The target is a bacterial CTP:phosphocholine cytidylyltransferase-like protein.

Target sequence: MNALLLAAGLGSRFKEITKHNHKALLPIGGIPNIERTIGYLHEADITDITIVVGHMAELFDYLKEKYQVKLVYNEHYADYNNLYSMAKALPYFSDTVVIDADVVLLDQVLCPMSQSAYYTVQRKAGPDFDWCPKVENGRVVAMDITDAYRPSMLGISYWNAHDCEIIKAEIEQRLKDSANYLDPKKYWDNVPVDLLDVLNVGVHQVDESLVDEMDTVENYHDICAKFDDFMNR

Starting binder sequence: GETRNEKMIRIFRTLARHQLRMPEGMQSDNLIVFIIDLVVAAVADEDDTEDDLDAARADLRAEIEALLAEARAAR

Predicted complex (target, then binder):
């Protein structure tokens, strides 16, 4: 099992901060968030790690020597959607956990599994719409975009080797039409969702106290406060 | 309740704890200014103008300088 970390994005909701910084490198407990993720991957015996970089890519160079990670550059981080980040990483997409760089792990939630799975968290209902897997007989059969009180997709997903081959083939087909990576309303995540009838994907729900998402600077502050409370228990 | 300046100081104390725990070579060259920018970004409303945000930065800097002066005087 290997890992792909998707860290190419601008993080535009950090506004002016993004001009000289990357949110994946902001410290929580003195440890840059992407290094926290690498630490939990190592604890789970996942040492084959590829990071897709783009925005402020040079700030990530030190990780190659510190953690022996591979860096892959997405030169279109500003104008293509993240299907193109996956495209750059396809040679490494086989038996893979894919983790978005804005995911924050406050404890170990990564576990070995044989079925492909979306990691999910039970969030409070609305007002935001989230991607909520619909499960029948242990298998995701649809992805509902809803503000309802249901477990929703966290930016972590595991794809076994069989499902990776199916997804990879479809990504390669979609890359032949630039509309697929130029549309700002599309994500790489749309690819496995469109293939649910031929994939065997389950869910792995995690406790909301163990994870978070760093979307805004206010989220970053709240995560830091949550970490402090967690450490004082 | 809590005033905006009190909120900014509370947020500053939290973010400073996490930034200062980084190894010295990894910290921002102008760490205090960077943390002030983070705090103001965290409290900014959609209605804040650039002048509002500049005023918030100046207010926070003044509060930090006052706290540091108090700490030095207490020694």
């Amino acid at each position: 099992m290997n890992a792909l970390l998707l860290a190419a994005g601008l993080g535009s909701r950090f506004k002016e901060i993004t001009k000289h910084n990357h949110k994946a490198l902001l410290p929580i407990g003195g440890i840059p968030n992407i290094e926290r993720t690498i630490g939990y991957l190592h604890e789970a015996d996942i040492t084959d790690i590829t990071i897709v970089v783009g925005h402020m890519a040079e700030l990530f160079d030190y990780l190659k020597e510190k953690y022996q990670v591979k860096l892959v550059y997405n030169e279109h981080y500003a104008d293509y959607n993240n299907l193109y980040s996956m495209a750059k990483a396809l040679p490494y997409f086989s038996d893979t956990v894919v983790i978005d760089a804005d995911v924050v792990l406050l404890d170990q939630v990564l576990c070995p599994m044989s079925q492909s799975a979306y990691y999910t968290v039970q969030r409070k209902a609305g007002p935001d719409f989230d991607w909520c897997p619909k499960v029948e007989n242990g298998r995701v059969v649809a992805m509902d975009i809803t503000d309802a009180y249901r477990p929703s997709m966290l930016g972590i997903s595991y794809w076994n080797a069989h499902d990776c081959e199916i997804i990879k083939a479809e990504i390669e087909q979609r890359l032949k039409d630039s509309a697929n990576y130029l549309d700002p309303k599309k994500y790489w995540d749309n690819v496995p969702v469109d293939l649910l009838d031929v994939l065997n994907v389950g869910v792995h729900q995690v406790d909301e106290s163990l994870v978070d998402e760093m979307d805004t600077v206010e989220n970053y502050h709240d995560i830091c406060a949550k970490f402090d409370d967690f450490m004082n228990r | 309740g809590e005033t905006r300046n009190e909120k900014m100081i509370r947020i500053f104390r939290t973010l400073a704890r996490h930034q200062l725990r980084m190894p010295e070579g990894m910290q921002s060259d102008n760490l205090i200014v960077f943390i002030i920018d983070l705090v103001v970004a965290a409290v900014a409303d959609e209605d804040d103008t650039e002048d509002d945000l500049d005023a918030a930065r100046a207010d926070l800097r003044a509060e930090i300088e006052a706290l540091l002066a108090e700490a030095r005087a207490a020694r």

All structures and outcomes described here were computed, and none was measured in an experiment.

The first design was R21N+A42L. The binder's Arg21, in helix 1, had rested against the target's Gly29, and Ala42, in helix 2, against the target's Val217. The pair was predicted to diminish binding sharply. Leu42 reached the target's Glu218 as well as Val217, but Asn21 only grazed Gly29 and Gly30, and the binder's Gln19 and Met26 lost contacts. Asparagine may have been too short for this spot, though either swap could have been responsible.

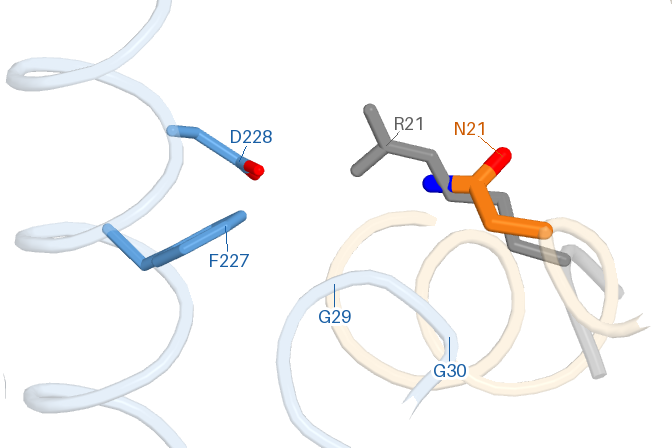
R21N beside the target's Gly29, Gly30, Phe227 and Asp228, with the old side chain gray, the new one orange and target residues blue. Only one of the repeated predictions is pictured each time, with dashes for its possible hydrogen bonds; the text goes by what most predictions agree on, which may be fewer bonds.

R10H, also made on the starting design, replaced a helix 1 arginine that just brushed the target's His221. It scored below the start. His10 brushed the same residue, so the contacts did not explain the decline.

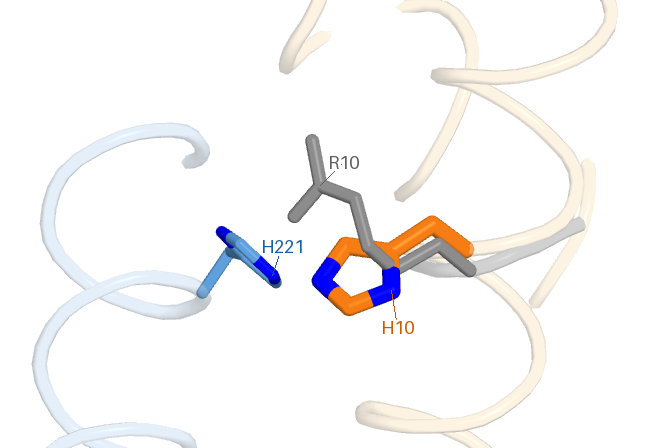
R10H near the target's His221.

In I9F+A41E, the binder's Ile9, in helix 1, had made no consistent contact with the target, while Ala41, in helix 2, had lightly touched the target's Ile17. This design was expected to be a stronger binder and became the best design so far. Phe9 also lacked a consistent contact, whereas Glu41 settled against Ile17. The binder's His18 and Met26 lost contacts with the target's Ile28 and Tyr62, respectively. With both swaps made together, the extra contact at position 41 could not be taken as the cause.

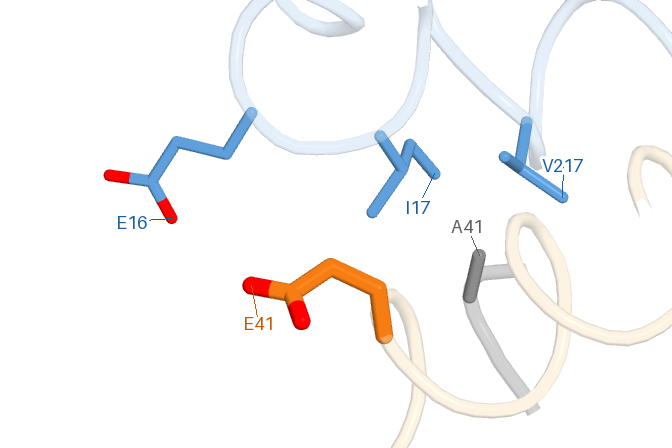
A41E with the target's Glu16, Ile17 and Val217.

Next came I11Q+N30Y. The binder's Ile11, in helix 1, had lain against the target's His221, and Asn30, in helix 2, had hydrogen-bonded to the target's Asn21 and the backbone of His20. By the model, the result was much less likely to bind. Gln11 still met His221, but Tyr30 merely skimmed Asn21, and the binder's Phe34 and Ile35 lost contacts with the target's Lys23 and Leu26. A bulky ring probably could not reproduce the hydrogen bonds of a small amide, although the more polar residue at position 11 may have contributed.

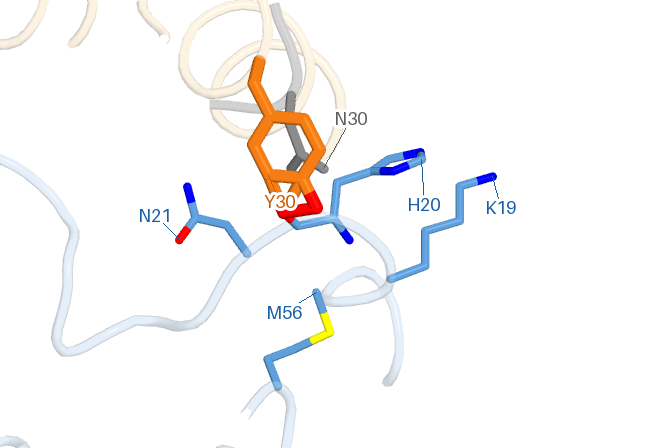
N30Y among the target's Lys19, His20, Asn21 and Met56.

L15P+M26Q changed a helix 1 leucine that had nestled against the target's Tyr220, His221 and Cys224, and a loop methionine in faint contact with the target's Glu35 and Lys66. It was predicted to boost binding, and both swaps were carried forward. Pro15 kept Tyr220 and His221, while Gln26 only brushed Lys66. Elsewhere in the binder, Arg10 gained a backbone hydrogen bond with His221, Ile11 met Glu218 and Ile35 met Tyr220, though Thr14 and Ala42 lost contacts. Proline usually strains a helix, but here its compact ring may have let helix 1 sit differently on the target. Its effect was not separated from that of Gln26.

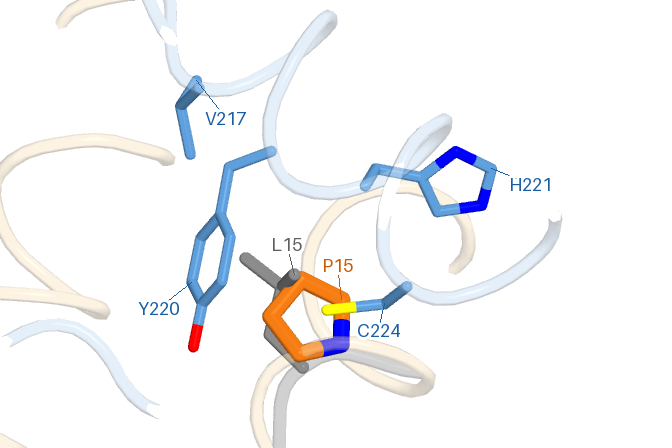
L15P against the target's Val217, Tyr220, His221 and Cys224.

R21M altered the binder's Arg21, which by now both lay along the target's Gly29 and formed a salt bridge with Asp228. This design scored far below the best design so far, and the model could not place it reliably on the target. Methionine is long and flexible but uncharged, so the loss of the salt bridge was a likely reason.

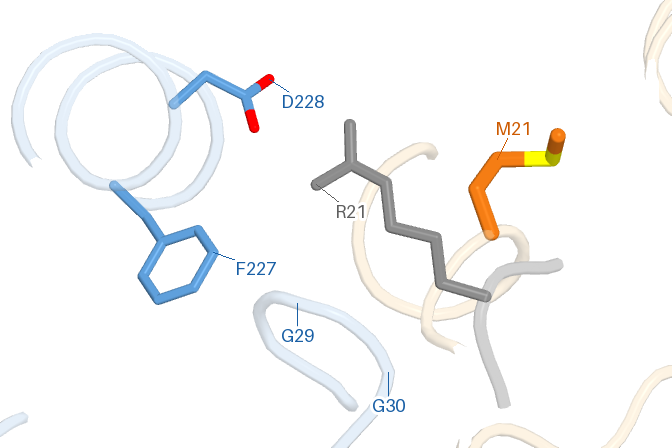
R21M laid onto the earlier design's pose, near the target's Gly29, Gly30, Phe227 and Asp228.

With Q19F, the swap fell on a helix 1 glutamine that leaned on the target's Pro27. The design was more likely to bind, by the model, and took over as the best design so far. Phe19 had the same partner. Aromatic rings stack well on proline, so a better nonpolar fit probably accounted for the gain.

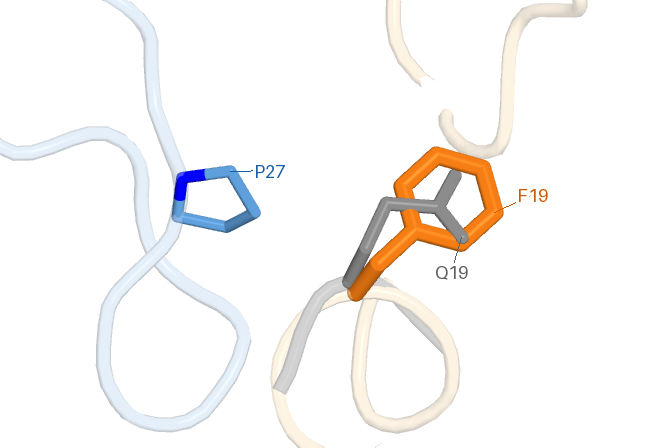
Q19F next to the target's Pro27.

I11V+F34D involved both helices. The binder's Ile11 had touched the target's Val217 and Glu218, and Phe34 had spread across the target's Asn21, His22, Lys23 and Leu26. A weaker binder was expected from this pair. Val11 kept only Val217. Asp34 turned to His20, hydrogen-bonding to it and to the backbone of His20 and Asn21, and the binder's Phe19 came away from Pro27. The new polar bonds apparently did not repay the lost nonpolar contact, though the cost could not be divided between the swaps.

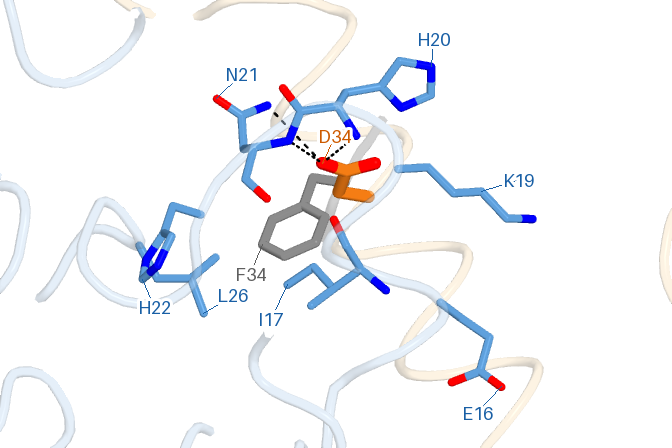
F34D with the target's Glu16, Ile17, Lys19, His20, Asn21, His22 and Leu26.

T14M+P15H changed neighbors in helix 1, where Thr14 had sat against the target's Cys224 and Pro15 against Tyr220 and His221. The predicted effect was to diminish binding greatly. Both new residues touched more of the target: Met14 added His221 and Ala225, and His15 added Cys224 and a hydrogen bond to His221. However, the binder's Arg10 lost its backbone hydrogen bond, and Ile11 left Val217 and Glu218. The larger side chains may have pushed the early part of the helix away, a reminder that local gains can come at a cost elsewhere.

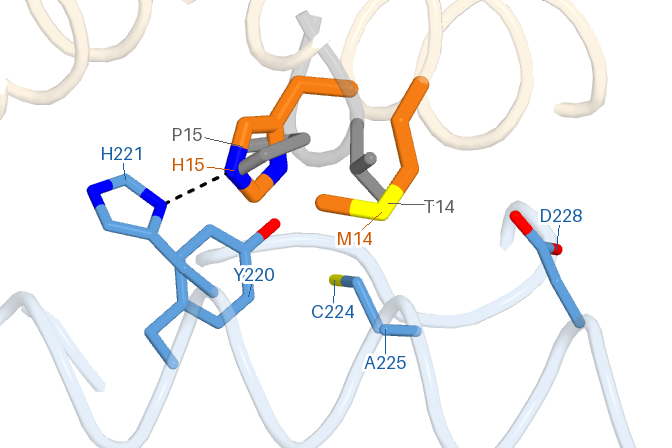
T14M+P15H facing the target's Tyr220, His221, Cys224, Ala225 and Asp228.

L38Y+E41D lay in helix 2. Leu38 had been tucked among the target's Phe14, Leu26 and Val217, and Glu41 had run alongside the target's Lys15 and Ile17. The design was expected to be a far weaker binder, and no dependable bound arrangement emerged. Tyrosine's size and hydroxyl may have been a poor match for the hydrophobic patch that held leucine, although the shorter Asp41 could have played a part.

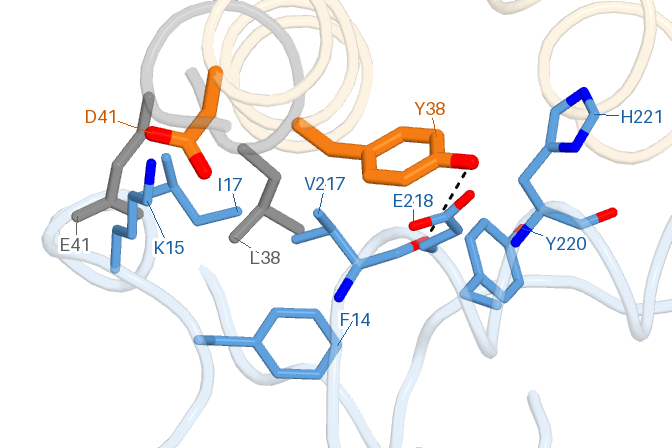
L38Y+E41D with the target's Phe14, Lys15, Ile17, Val217, Glu218, Tyr220 and His221.

E41A restored the starting residue in place of the glutamate beside the target's Lys15 and Ile17. It scored about level with the best design so far, which therefore kept Glu41. Ala41 held on to Ile17 without reaching Lys15. Glutamate thus seemed dispensable here, suggesting that the earlier gain from I9F+A41E may have owed something to Phe9, by a route the contacts did not reveal.

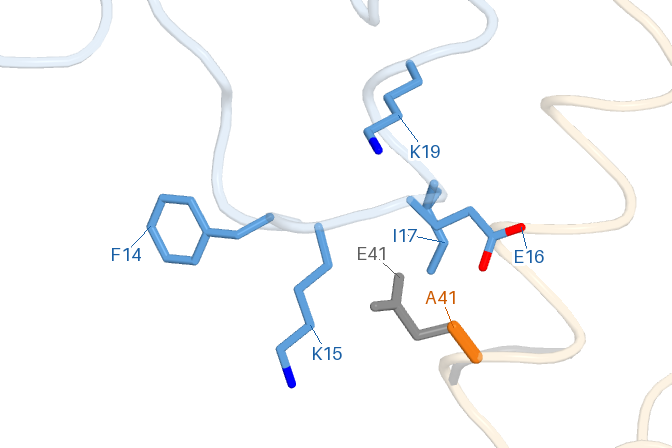
E41A near the target's Phe14, Lys15, Glu16, Ile17 and Lys19.

V43F enlarged a helix 2 valine that had no regular partner on the target. Predicted binding was essentially unchanged, and the swap was not kept. Phe43 just grazed the target's Glu218, while the binder's Ile11 gained a contact and Arg10 and Glu41 lost some. The position probably lay too far out toward the rim to matter much.

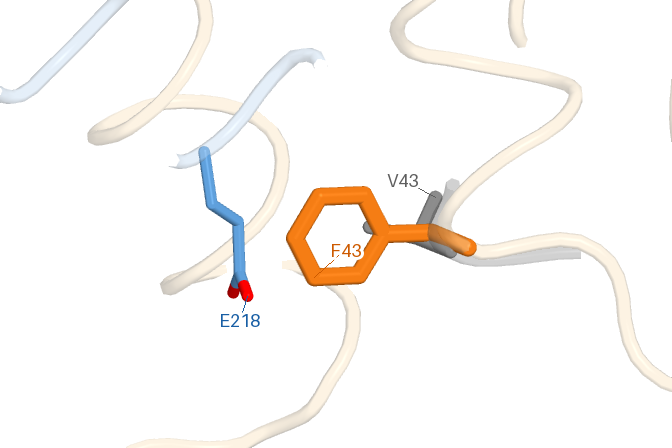
V43F beside the target's Glu218.

R21K returned to the binder arginine that contacted the target's Gly29 and Asp228. By the model, this design was about as likely to bind as before, so Arg21 stayed. Lys21 preserved both the Gly29 contact and the salt bridge. Set beside the asparagine and methionine variants, this suggested that the position needed a long, positively charged side chain, with either arginine or lysine serving.

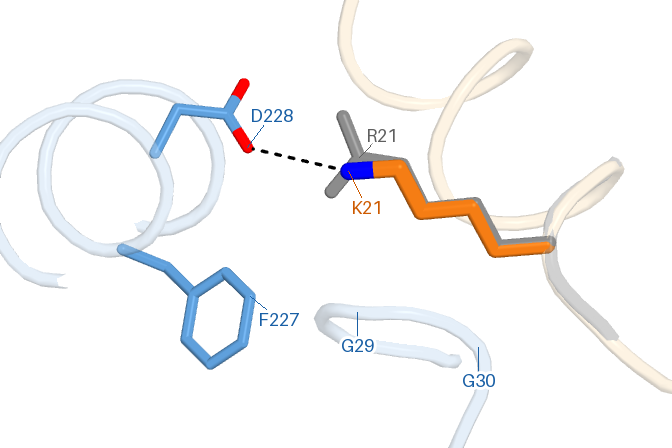
R21K with the target's Gly29, Gly30, Phe227 and Asp228.

L31E replaced a helix 2 leucine that pressed against the target's Pro27. It was predicted to diminish binding severely, leaving the binder's position on the target uncertain. A carboxylate is costly to strip of water, and the nonpolar proline presumably offered nothing in return.

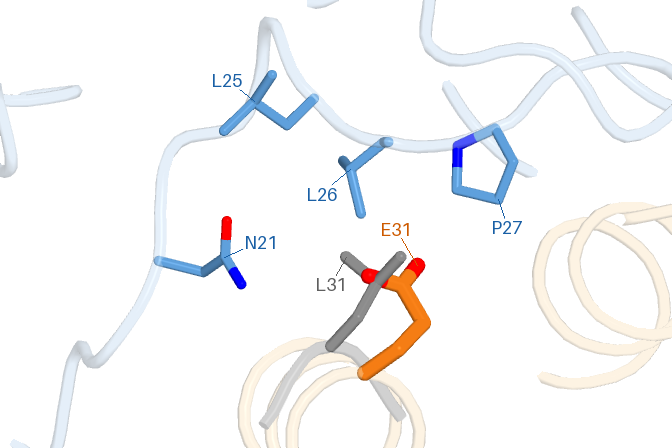
L31E laid onto the earlier design's pose, near the target's Asn21, Leu25, Leu26 and Pro27.

In P23H+N30S, the binder's loop residue Pro23 had only skimmed the target's Gly30, while Asn30 had hydrogen-bonded to the target's His20 backbone and Asn21. The pair scored far below the best design so far. His23 found no lasting contact, Ser30 scarcely reached Asn21, and the binder's Ile11 and Leu31 lost contacts too. As with tyrosine, the hydrogen bonds at position 30 had gone, which pointed to a need for asparagine's particular reach. Removing the proline may also have loosened the loop.

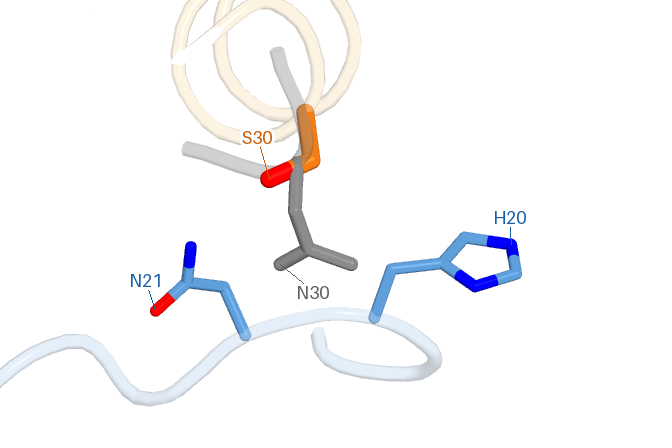
N30S beside the target's His20 and Asn21.

V39K changed a helix 2 valine in slight contact with the target's Val217. The design was much less likely to bind, by the model, which found no trustworthy way to seat it. So small a contact hardly explained the size of the drop. A long, charged side chain may have crowded the hydrophobic surroundings or disturbed the binder's own fold.

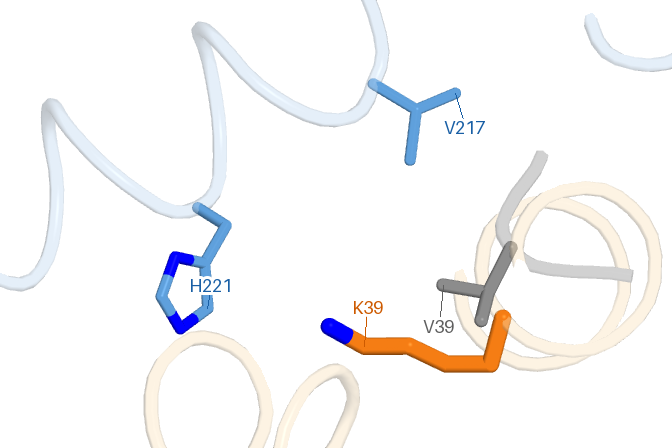
V39K near the target's Val217 and His221.

The best design overall was the one reached with Q19F, carrying I9F+L15P+Q19F+M26Q+A41E. It was expected to be a much stronger binder than the start, and its interface was modelled with confidence.

Final binder sequence: GETRNEKMFRIFRTPARHFLRMPEGQQSDNLIVFIIDLVVEAVADEDDTEDDLDAARADLRAEIEALLAEARAAR

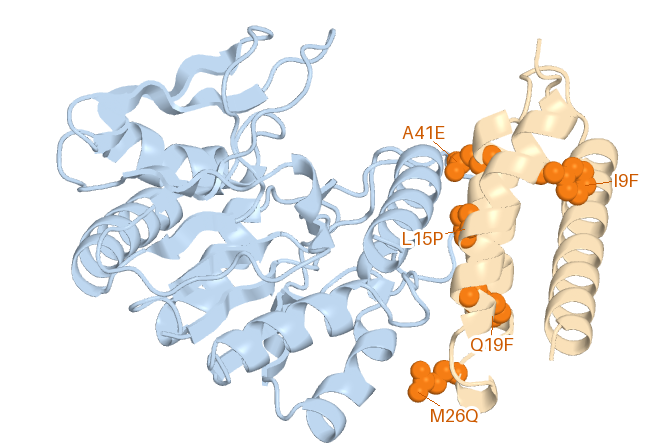
The whole final complex, with the target pale blue, the binder pale orange and side chains that differ from the start shown as orange spheres.

For this target, the predictions favored a nonpolar center with well-placed polar contacts around it. In the binder, that meant an aromatic ring at position 19 and leucine at 31 against the target's Pro27, Phe34 across the target loop from Asn21 to Leu26, and Leu38 among the target's Phe14, Leu26 and Val217. Along the target helix from Val217 to Cys224, they favored Ile11 and compact residues at binder positions 14 and 15. The evidence for positions 11, 14, 15, 34 and 38 came only from paired swaps.

Among polar contacts, the predictions favored arginine or lysine at binder position 21 for the target's Asp228, and asparagine at 30 for the target's His20 and Asn21, the latter also judged from paired swaps. The binder's His18 hydrogen-bonded to the target's Gly29, Gly30, Cys224 and Asp228, Met22 lay against Pro27, Gly30 and Pro32, Ile35 met Leu26, and Lys7 formed a salt bridge with Glu218, but none of these binder residues was varied. Positions 41 and 43 tolerated some change. The predictions argued against a charge at 31 or 39, loss of the positive charge at 21 and histidine at 10, and, less certainly, against aspartate at 34 or added bulk at 14, 15 and 38.